Editing a minibinder against an ATP synthase subunit domain

The binder covered a largely hydrophobic stretch of beta strands on its target, along with neighboring loops and a short helix near the C-terminus. That target was an ATP synthase F1 complex delta/epsilon subunit N-terminal domain-containing protein from the Microgenomates group.

Target sequence: MDTLQVRIVSPKGEVFKGEATAVSSRNSVGNFDILPQHANFVTLVRSEKIVVRLISGKAVEFKYDLAIVHAGLGKVDIYTDVPEEMTAK

Starting minibinder, 68 residues: SNYYKFSSKKSSLEIVSRLIEAIEYRLEELEEEGDEENEEYIEFLRNLLKILKKARKNRDAFHIFLDQ

In silico complex, binder last:
């Protein structure tokens, strides 16, 4: 079974770590899903739910004012609590 | 950069470049301070910087989008 290793980190440490089958959210372009065979990309998620679908079949939801989502081969790293002065505008 | 919806690849690269510059500046400040209390924050910023620089140089799709 192909899975994703999901980490959510903040400046103060790790908020979440778990094995998942999908990560879903929404950016300014639209809804997106990250699956184990995904391409590499980075996106910003502002005040939208990030849904992590665990291998158990349950979904866990997170919501942050700003999250930087990095999808790399088999991994999803989500950076939260990034100071606003570091974003464009 | 003020109100526009970011739909072009050039606009996304400009945003990424600004983020990189801001993070590099902040890291320089924190590293000059040498305060061990900032070690976790420095690691967070270094990892984020590495991701953004790789994404900037990668020919694969890359986008950072801001609200209007």
């Amino acid at each position: 079974m192909d899975t994703l290793q999901v980490r959510i980190v903040s400046p103060k440490g790790e908020v979440f770590k778990g094995e998942a089958t999908a990560v879903s959210s929404r950016n300014s372009v639209g809804n997106f899903d990250i699956l184990p065979q995904h391409a590499n990309f980075v996106t910003l998620v502002r005040s939208e739910k990030i849904v992590v679908r665990l291998i158990s079949g349950k979904a866990v939801e997170f919501k942050y004012d700003l999250a930087i989502v990095h999808a790399g081969l088999g991994k999803v790293d989500i950076y939260t609590d990034v100071p606003e002065e570091m974003t464009a505008k | 950069s003020n109100y526009y919806k970011f739909s072009s690849k050039k606009s996304s690269l400009e945003i990424v470049s600004r983020l990189i510059e801001a993070i590099e500046y902040r890291l320089e400040e924190l590293e000059e301070e040498g305060d061990e209390e900032n070690e976790e924050y420095i690691e967070f910023l270094r990892n984020l910087l590495k991701i953004l620089k790789k994404a900037r140089k990668n020919r694969d799709a890359f986008h950072i989008f801001l609200d209007q």

At the start, the binder's first helix lay against target Met86, its second ran past target Pro11, Tyr79 and His70, and its short strand met target Val42 and Leu44. All structures and binding outcomes here were computed, with nothing measured. Each mutant was made from the best design so far, called the parent.

Leu19 to Arg gave a binder predicted to be equivalent to the parent. In the first helix, arginine kept leucine's contact with target Met86 and added hydrogen bonds to the backbone of target Met86 and Ala88. The binder shifted and its strand gained backbone bonds, while its Arg26 left target Met86. Gains and losses may have canceled, and the edit was dropped.

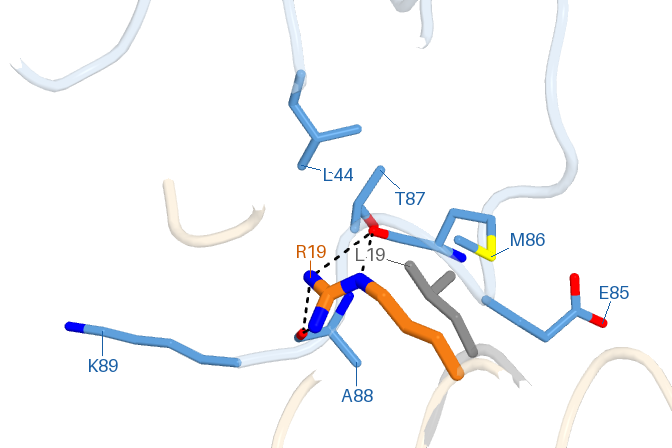
Leu19 to Arg near target Met86 and Ala88, with the old side chain in gray, the new one in orange and target residues in blue. The close-ups each come from a single predicted structure, whose polar contacts are dashed; only those that persist from model to model count as bonds in the text.

When Leu52 to His was modeled, the complex was destabilized. This second-helix leucine had only grazed target Val42, and the mutant could not be placed reliably on the target. A polar ring may have disturbed the binder's own packing, though the contacts could not settle this. Leucine stayed.

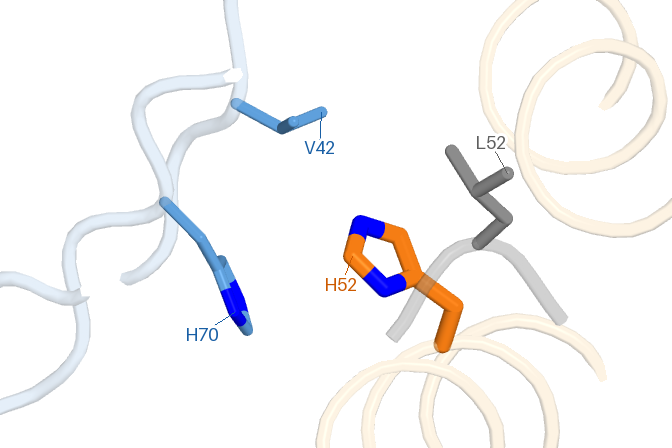
Leu52 to His, with target Val42 and His70.

With Ala55 to Val, predicted affinity stayed about where it was. Either side chain, late in the second helix, just brushed target Val42. Backbone hydrogen bonds appeared along the binder's strand, and binder Phe44 lost touch with target Val82. The parent was retained.

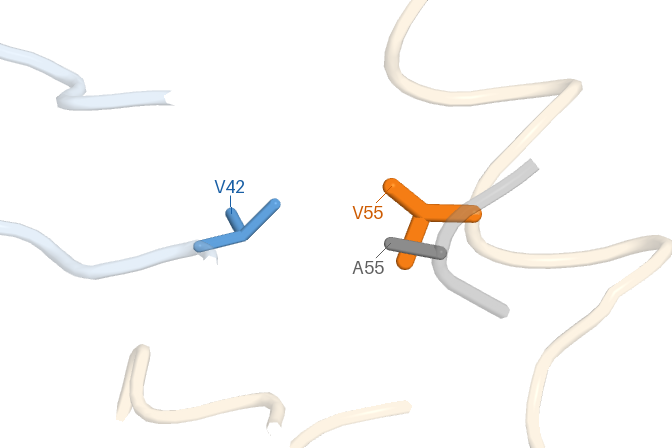
Ala55 to Val beside target Val42.

The mutant combining Ser8 to Arg and Phe44 to Trp was predicted to enhance affinity greatly. Position 8, in the first helix, had no steady target contact before or after. In the second helix, tryptophan kept phenylalanine's contacts with target Val9, Ser10, Pro11, Tyr79 and Val82, and added a hydrogen bond to the Val9 backbone. Its indole ring has an NH donor that phenylalanine lacks.

The binder also shifted, bringing its Ile23 to target Met86, its Phe62 to target His70, and its Tyr41 into a backbone bond with target Pro11. Tryptophan looked the likelier cause, but this mutant could not separate the edits. Both went into the new parent.

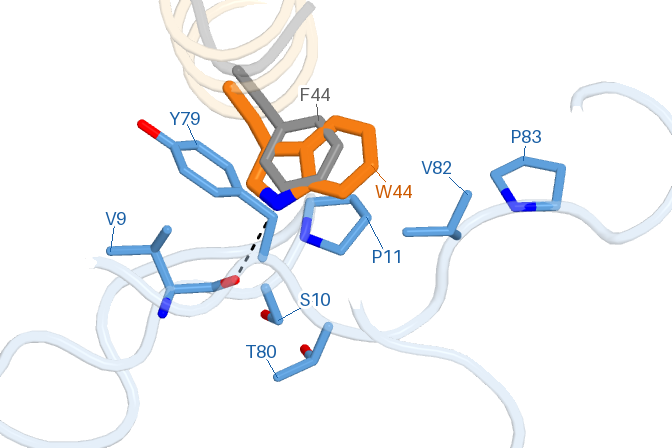
Phe44 to Trp among target Val9, Ser10, Pro11, Tyr79 and Val82.

For Phe62 to Tyr, the computed verdict was an improved binder. In the loop before the binder's strand, phenylalanine had touched target Asn40, Val42 and His70. Tyrosine traded Val42 for target Phe41 and formed a hydrogen bond to His70. Its hydroxyl probably suited this partly polar spot while the ring preserved the packing. The edit was carried forward.

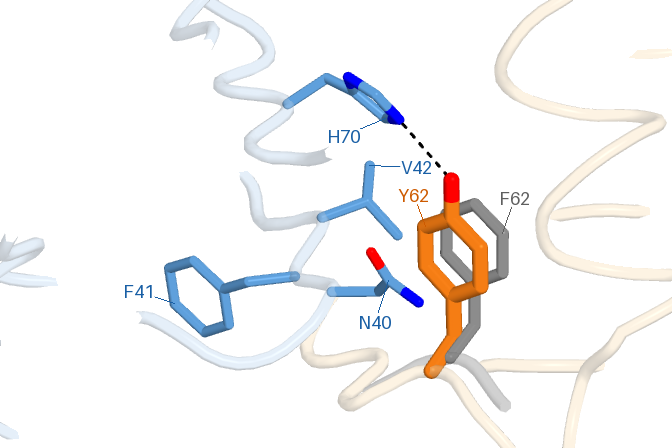
Phe62 to Tyr, with target Asn40, Phe41, Val42 and His70.

Modeling Arg18 to Ile together with Ile64 to Val left the complex greatly destabilized. In the first helix, position 18 exchanged a faint contact with target Ala88 for faint ones with Met86 and Lys89. In the strand, the smaller valine still reached target Val42. Elsewhere, binder Glu40 left target Lys12, and binder Gln68 lost hydrogen bonds to target Arg46 and Thr87. Neither edit could be blamed alone, and both were discarded.

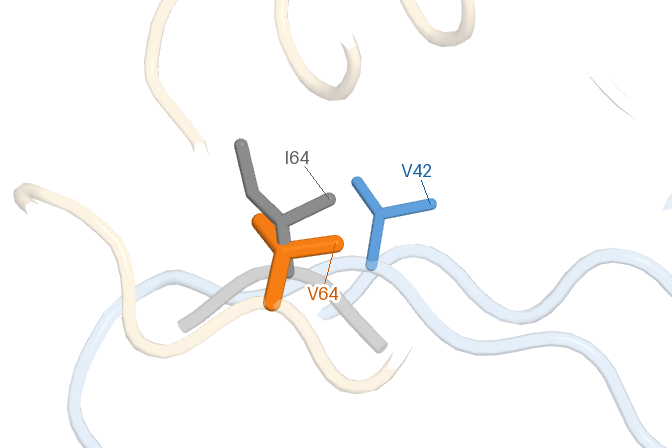
Ile64 to Val beside target Val42.

With Leu66 to Met, predicted affinity rose. Just past the binder's strand, methionine kept leucine's contacts with target Val42, Thr43 and Leu44 and also reached Ile68. Its longer, flexible chain probably fitted this hydrophobic patch better. Binder Gln68 settled against target Leu44, although hydrogen bonds to target Asn40 and Thr87 were lost. This mutant became the parent.

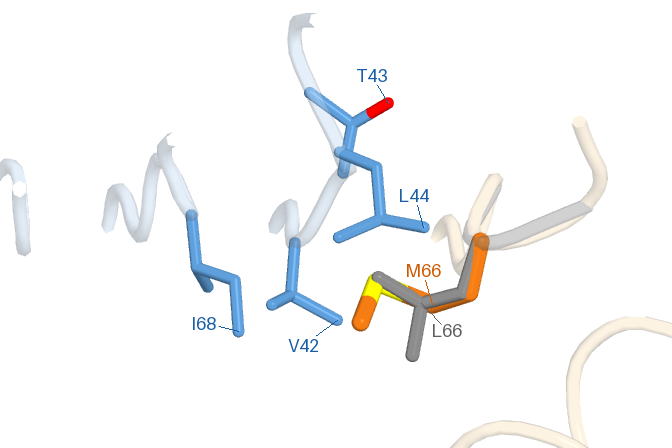
Leu66 to Met, with target Val42, Thr43, Leu44 and Ile68.

His63 to Glu was predicted to preserve affinity. Both strand residues lay against target Phe41 and made backbone hydrogen bonds with target Asn40 and Val42. Such bonds need no particular side chain, which may explain why a negative charge was tolerated. Histidine stayed.

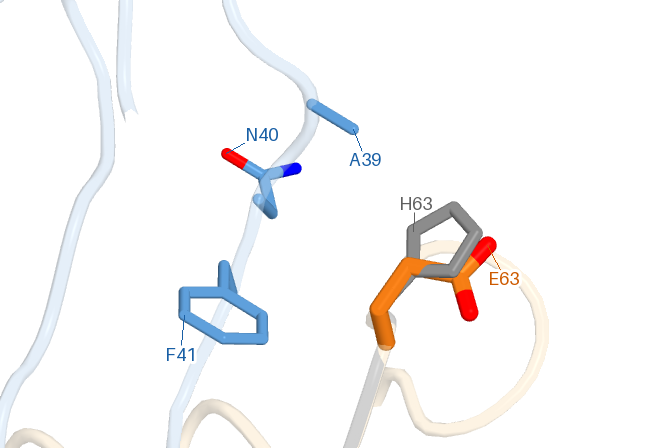
His63 to Glu near target Ala39, Asn40 and Phe41.

Ala22 to Lys with Ile51 to Ala yielded an equivalent binder in the prediction. In the first helix, lysine kept the contact with target Met86 and added hydrogen bonds to the backbone of target Glu85 and Ala88. In the second, alanine retained target His70 but lost Tyr79. New contacts elsewhere included binder Trp44 with target Pro83. The edits may have offset each other or each mattered little, and neither was kept.

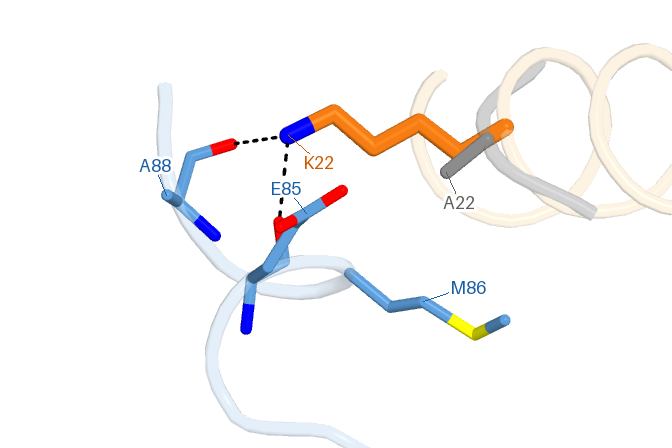
Ala22 to Lys, with target Glu85, Met86 and Ala88.

When Trp44 to Val was modeled, the complex was greatly destabilized. Of tryptophan's target partners, valine retained only Tyr79, and the hydrogen bond to target Val9 vanished. The binder shifted, its Leu19 and Ala22 sliding from target Met86 toward Glu84. Valine seemed too small to fill the site, and the parent stood.

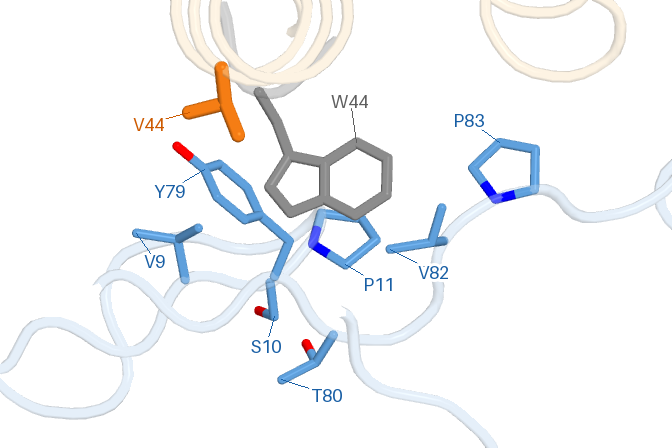
Trp44 to Val among target Val9, Pro11, Tyr79 and Val82.

With Phe65 to Asn, expected affinity held about level. This strand position gave up ring contacts with target Val29 and Phe41 and gained a hydrogen bond to target Ser28, while binder Arg8 lost the bond it had by then formed with that serine. Backbone bonds to target Val42, Thr43 and Leu44 survived and probably mattered more than the ring. The edit was not adopted.

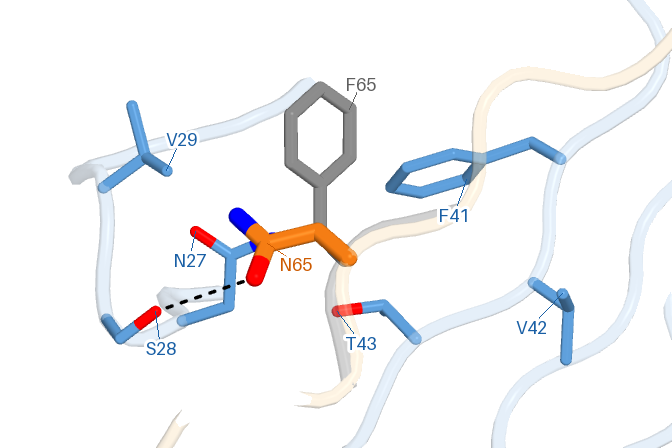
Phe65 to Asn, with target Ser28, Val29, Phe41 and Val42.

Ala61 to Asp was computed to be affinity-preserving. At the end of the second helix, a glancing contact with target Asn40 became a hydrogen bond involving the backbone. That bond had also appeared with alanine in other designs, so aspartate apparently offered little of its own. Alanine remained.

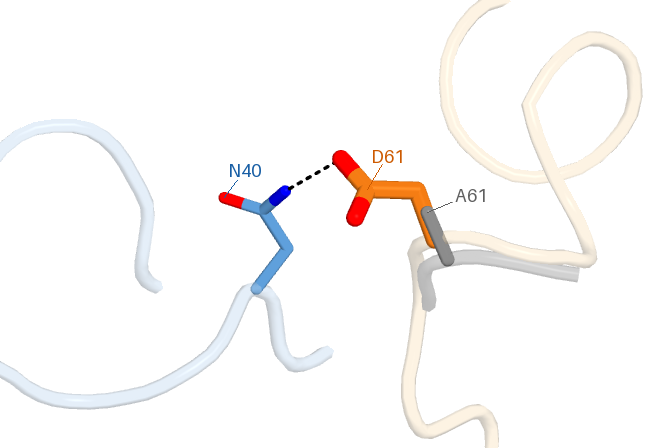
Ala61 to Asp beside target Asn40.

For His63 to Phe with Phe65 to Leu, the predicted verdict was an equivalent binder. Position 63 still rested on target Phe41, while position 65 kept target Val29 and traded Phe41 for Asn27. Both held their backbone bonds, again suggesting that strand pairing outweighed side chain identity here. The parent was unchanged.

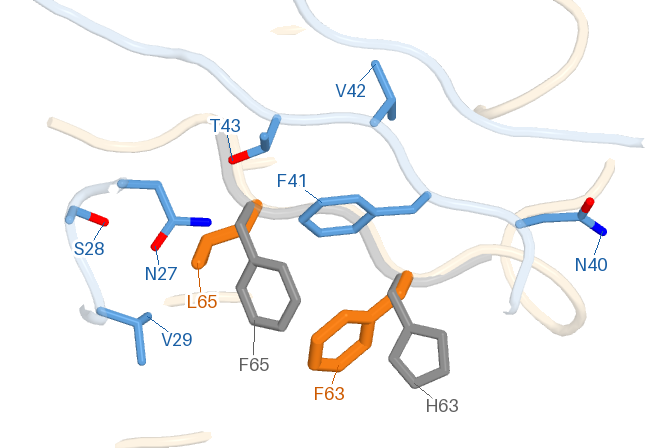
His63 to Phe and Phe65 to Leu, with target Asn27, Val29, Asn40, Phe41 and Val42.

When Trp44 to Phe was modeled, the complex was destabilized. Phenylalanine touched the same target residues but could not donate the hydrogen bond to target Val9. Binder Arg8 also lost target Ser28, and binder Ile23 lost target Met86. Because Arg8 was still present, this reversal showed that tryptophan made its own contribution to predicted binding. Tryptophan stayed.

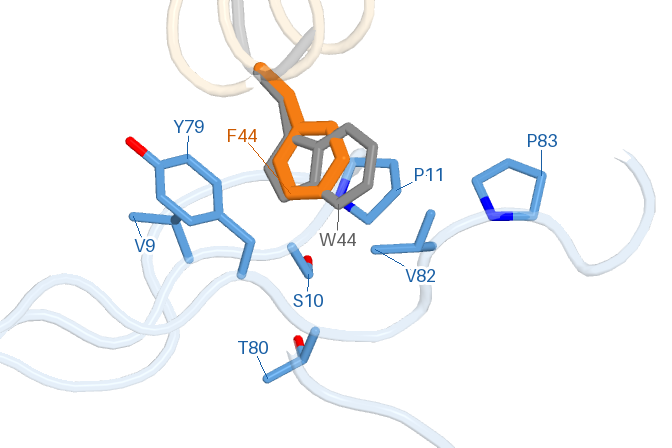
Trp44 to Phe among target Val9, Ser10, Pro11, Tyr79 and Val82.

With Ala22 to Lys alone, predicted affinity was essentially unchanged. Lysine again touched target Met86 and bonded to the backbone of target Glu85 and Ala88, perhaps gaining little because water competes for such bonds. This suggested that the earlier Ile51 to Ala had also been close to neutral. The edit was left out.

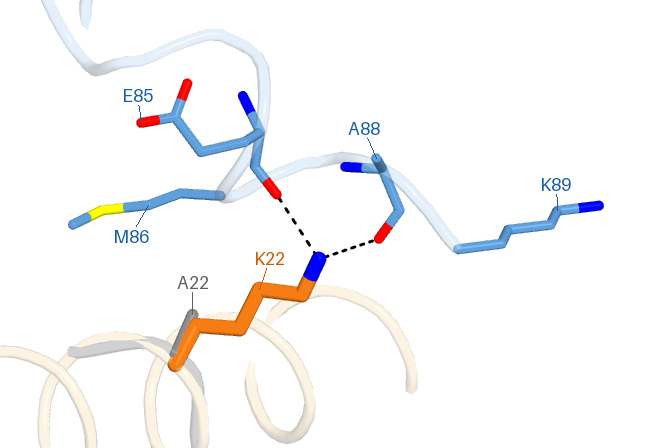
Ala22 to Lys near target Glu85, Met86, Ala88 and Lys89.

Trp44 to Ile was predicted to lower affinity sharply. Isoleucine reached target Val9 and Tyr79 but lost Ser10, Pro11, Val82 and the hydrogen bond. As with valine, the binder shifted and its Leu19 and Ala22 left target Met86. Hydrophobicity without a broad ring appeared insufficient, and the edit was discarded.

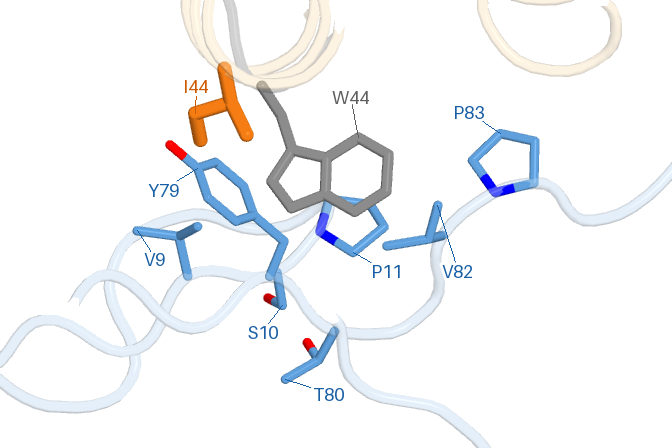
Trp44 to Ile among target Val9, Pro11, Tyr79 and Val82.

The best design carried Ser8 to Arg, Phe44 to Trp, Phe62 to Tyr and Leu66 to Met. It was predicted to bind far better than the starting design, with a confidently modeled interface.

Final sequence: SNYYKFSRKKSSLEIVSRLIEAIEYRLEELEEEGDEENEEYIEWLRNLLKILKKARKNRDAYHIFMDQ

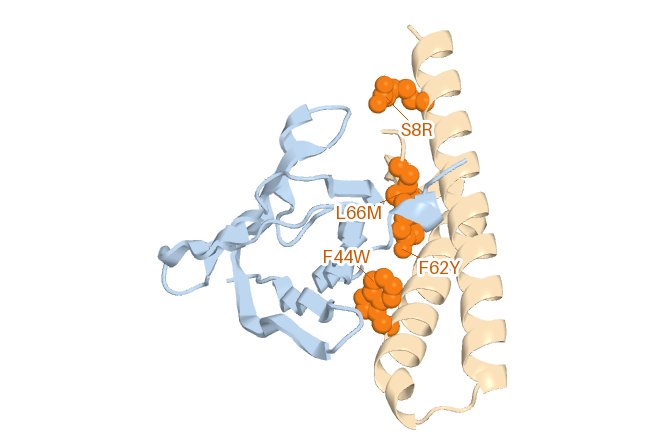
The whole final complex, with the target in pale blue, the binder in pale orange and side chains that differ from the start as orange spheres.

Against this target, the predictions favored tryptophan at binder position 44, where it covered the patch around target Pro11 and Tyr79 and bonded to the target's Val9 backbone. They favored tyrosine at binder position 62, within bonding reach of target His70, and methionine at 66, extending across target Val42 and Leu44 to Ile68. The best design also kept its first helix against target Met86 and its strand paired with the target's backbone, with latitude in the side chains at binder positions 63 and 65. The value of binder Arg8 was never isolated.

The predictions disfavored smaller side chains at binder position 44, especially branched aliphatic ones, as well as histidine at 52 and the combination of isoleucine at 18 with valine at 64. Extra hydrogen bonds from positively charged residues at binder positions 19 or 22 brought no clear predicted gain.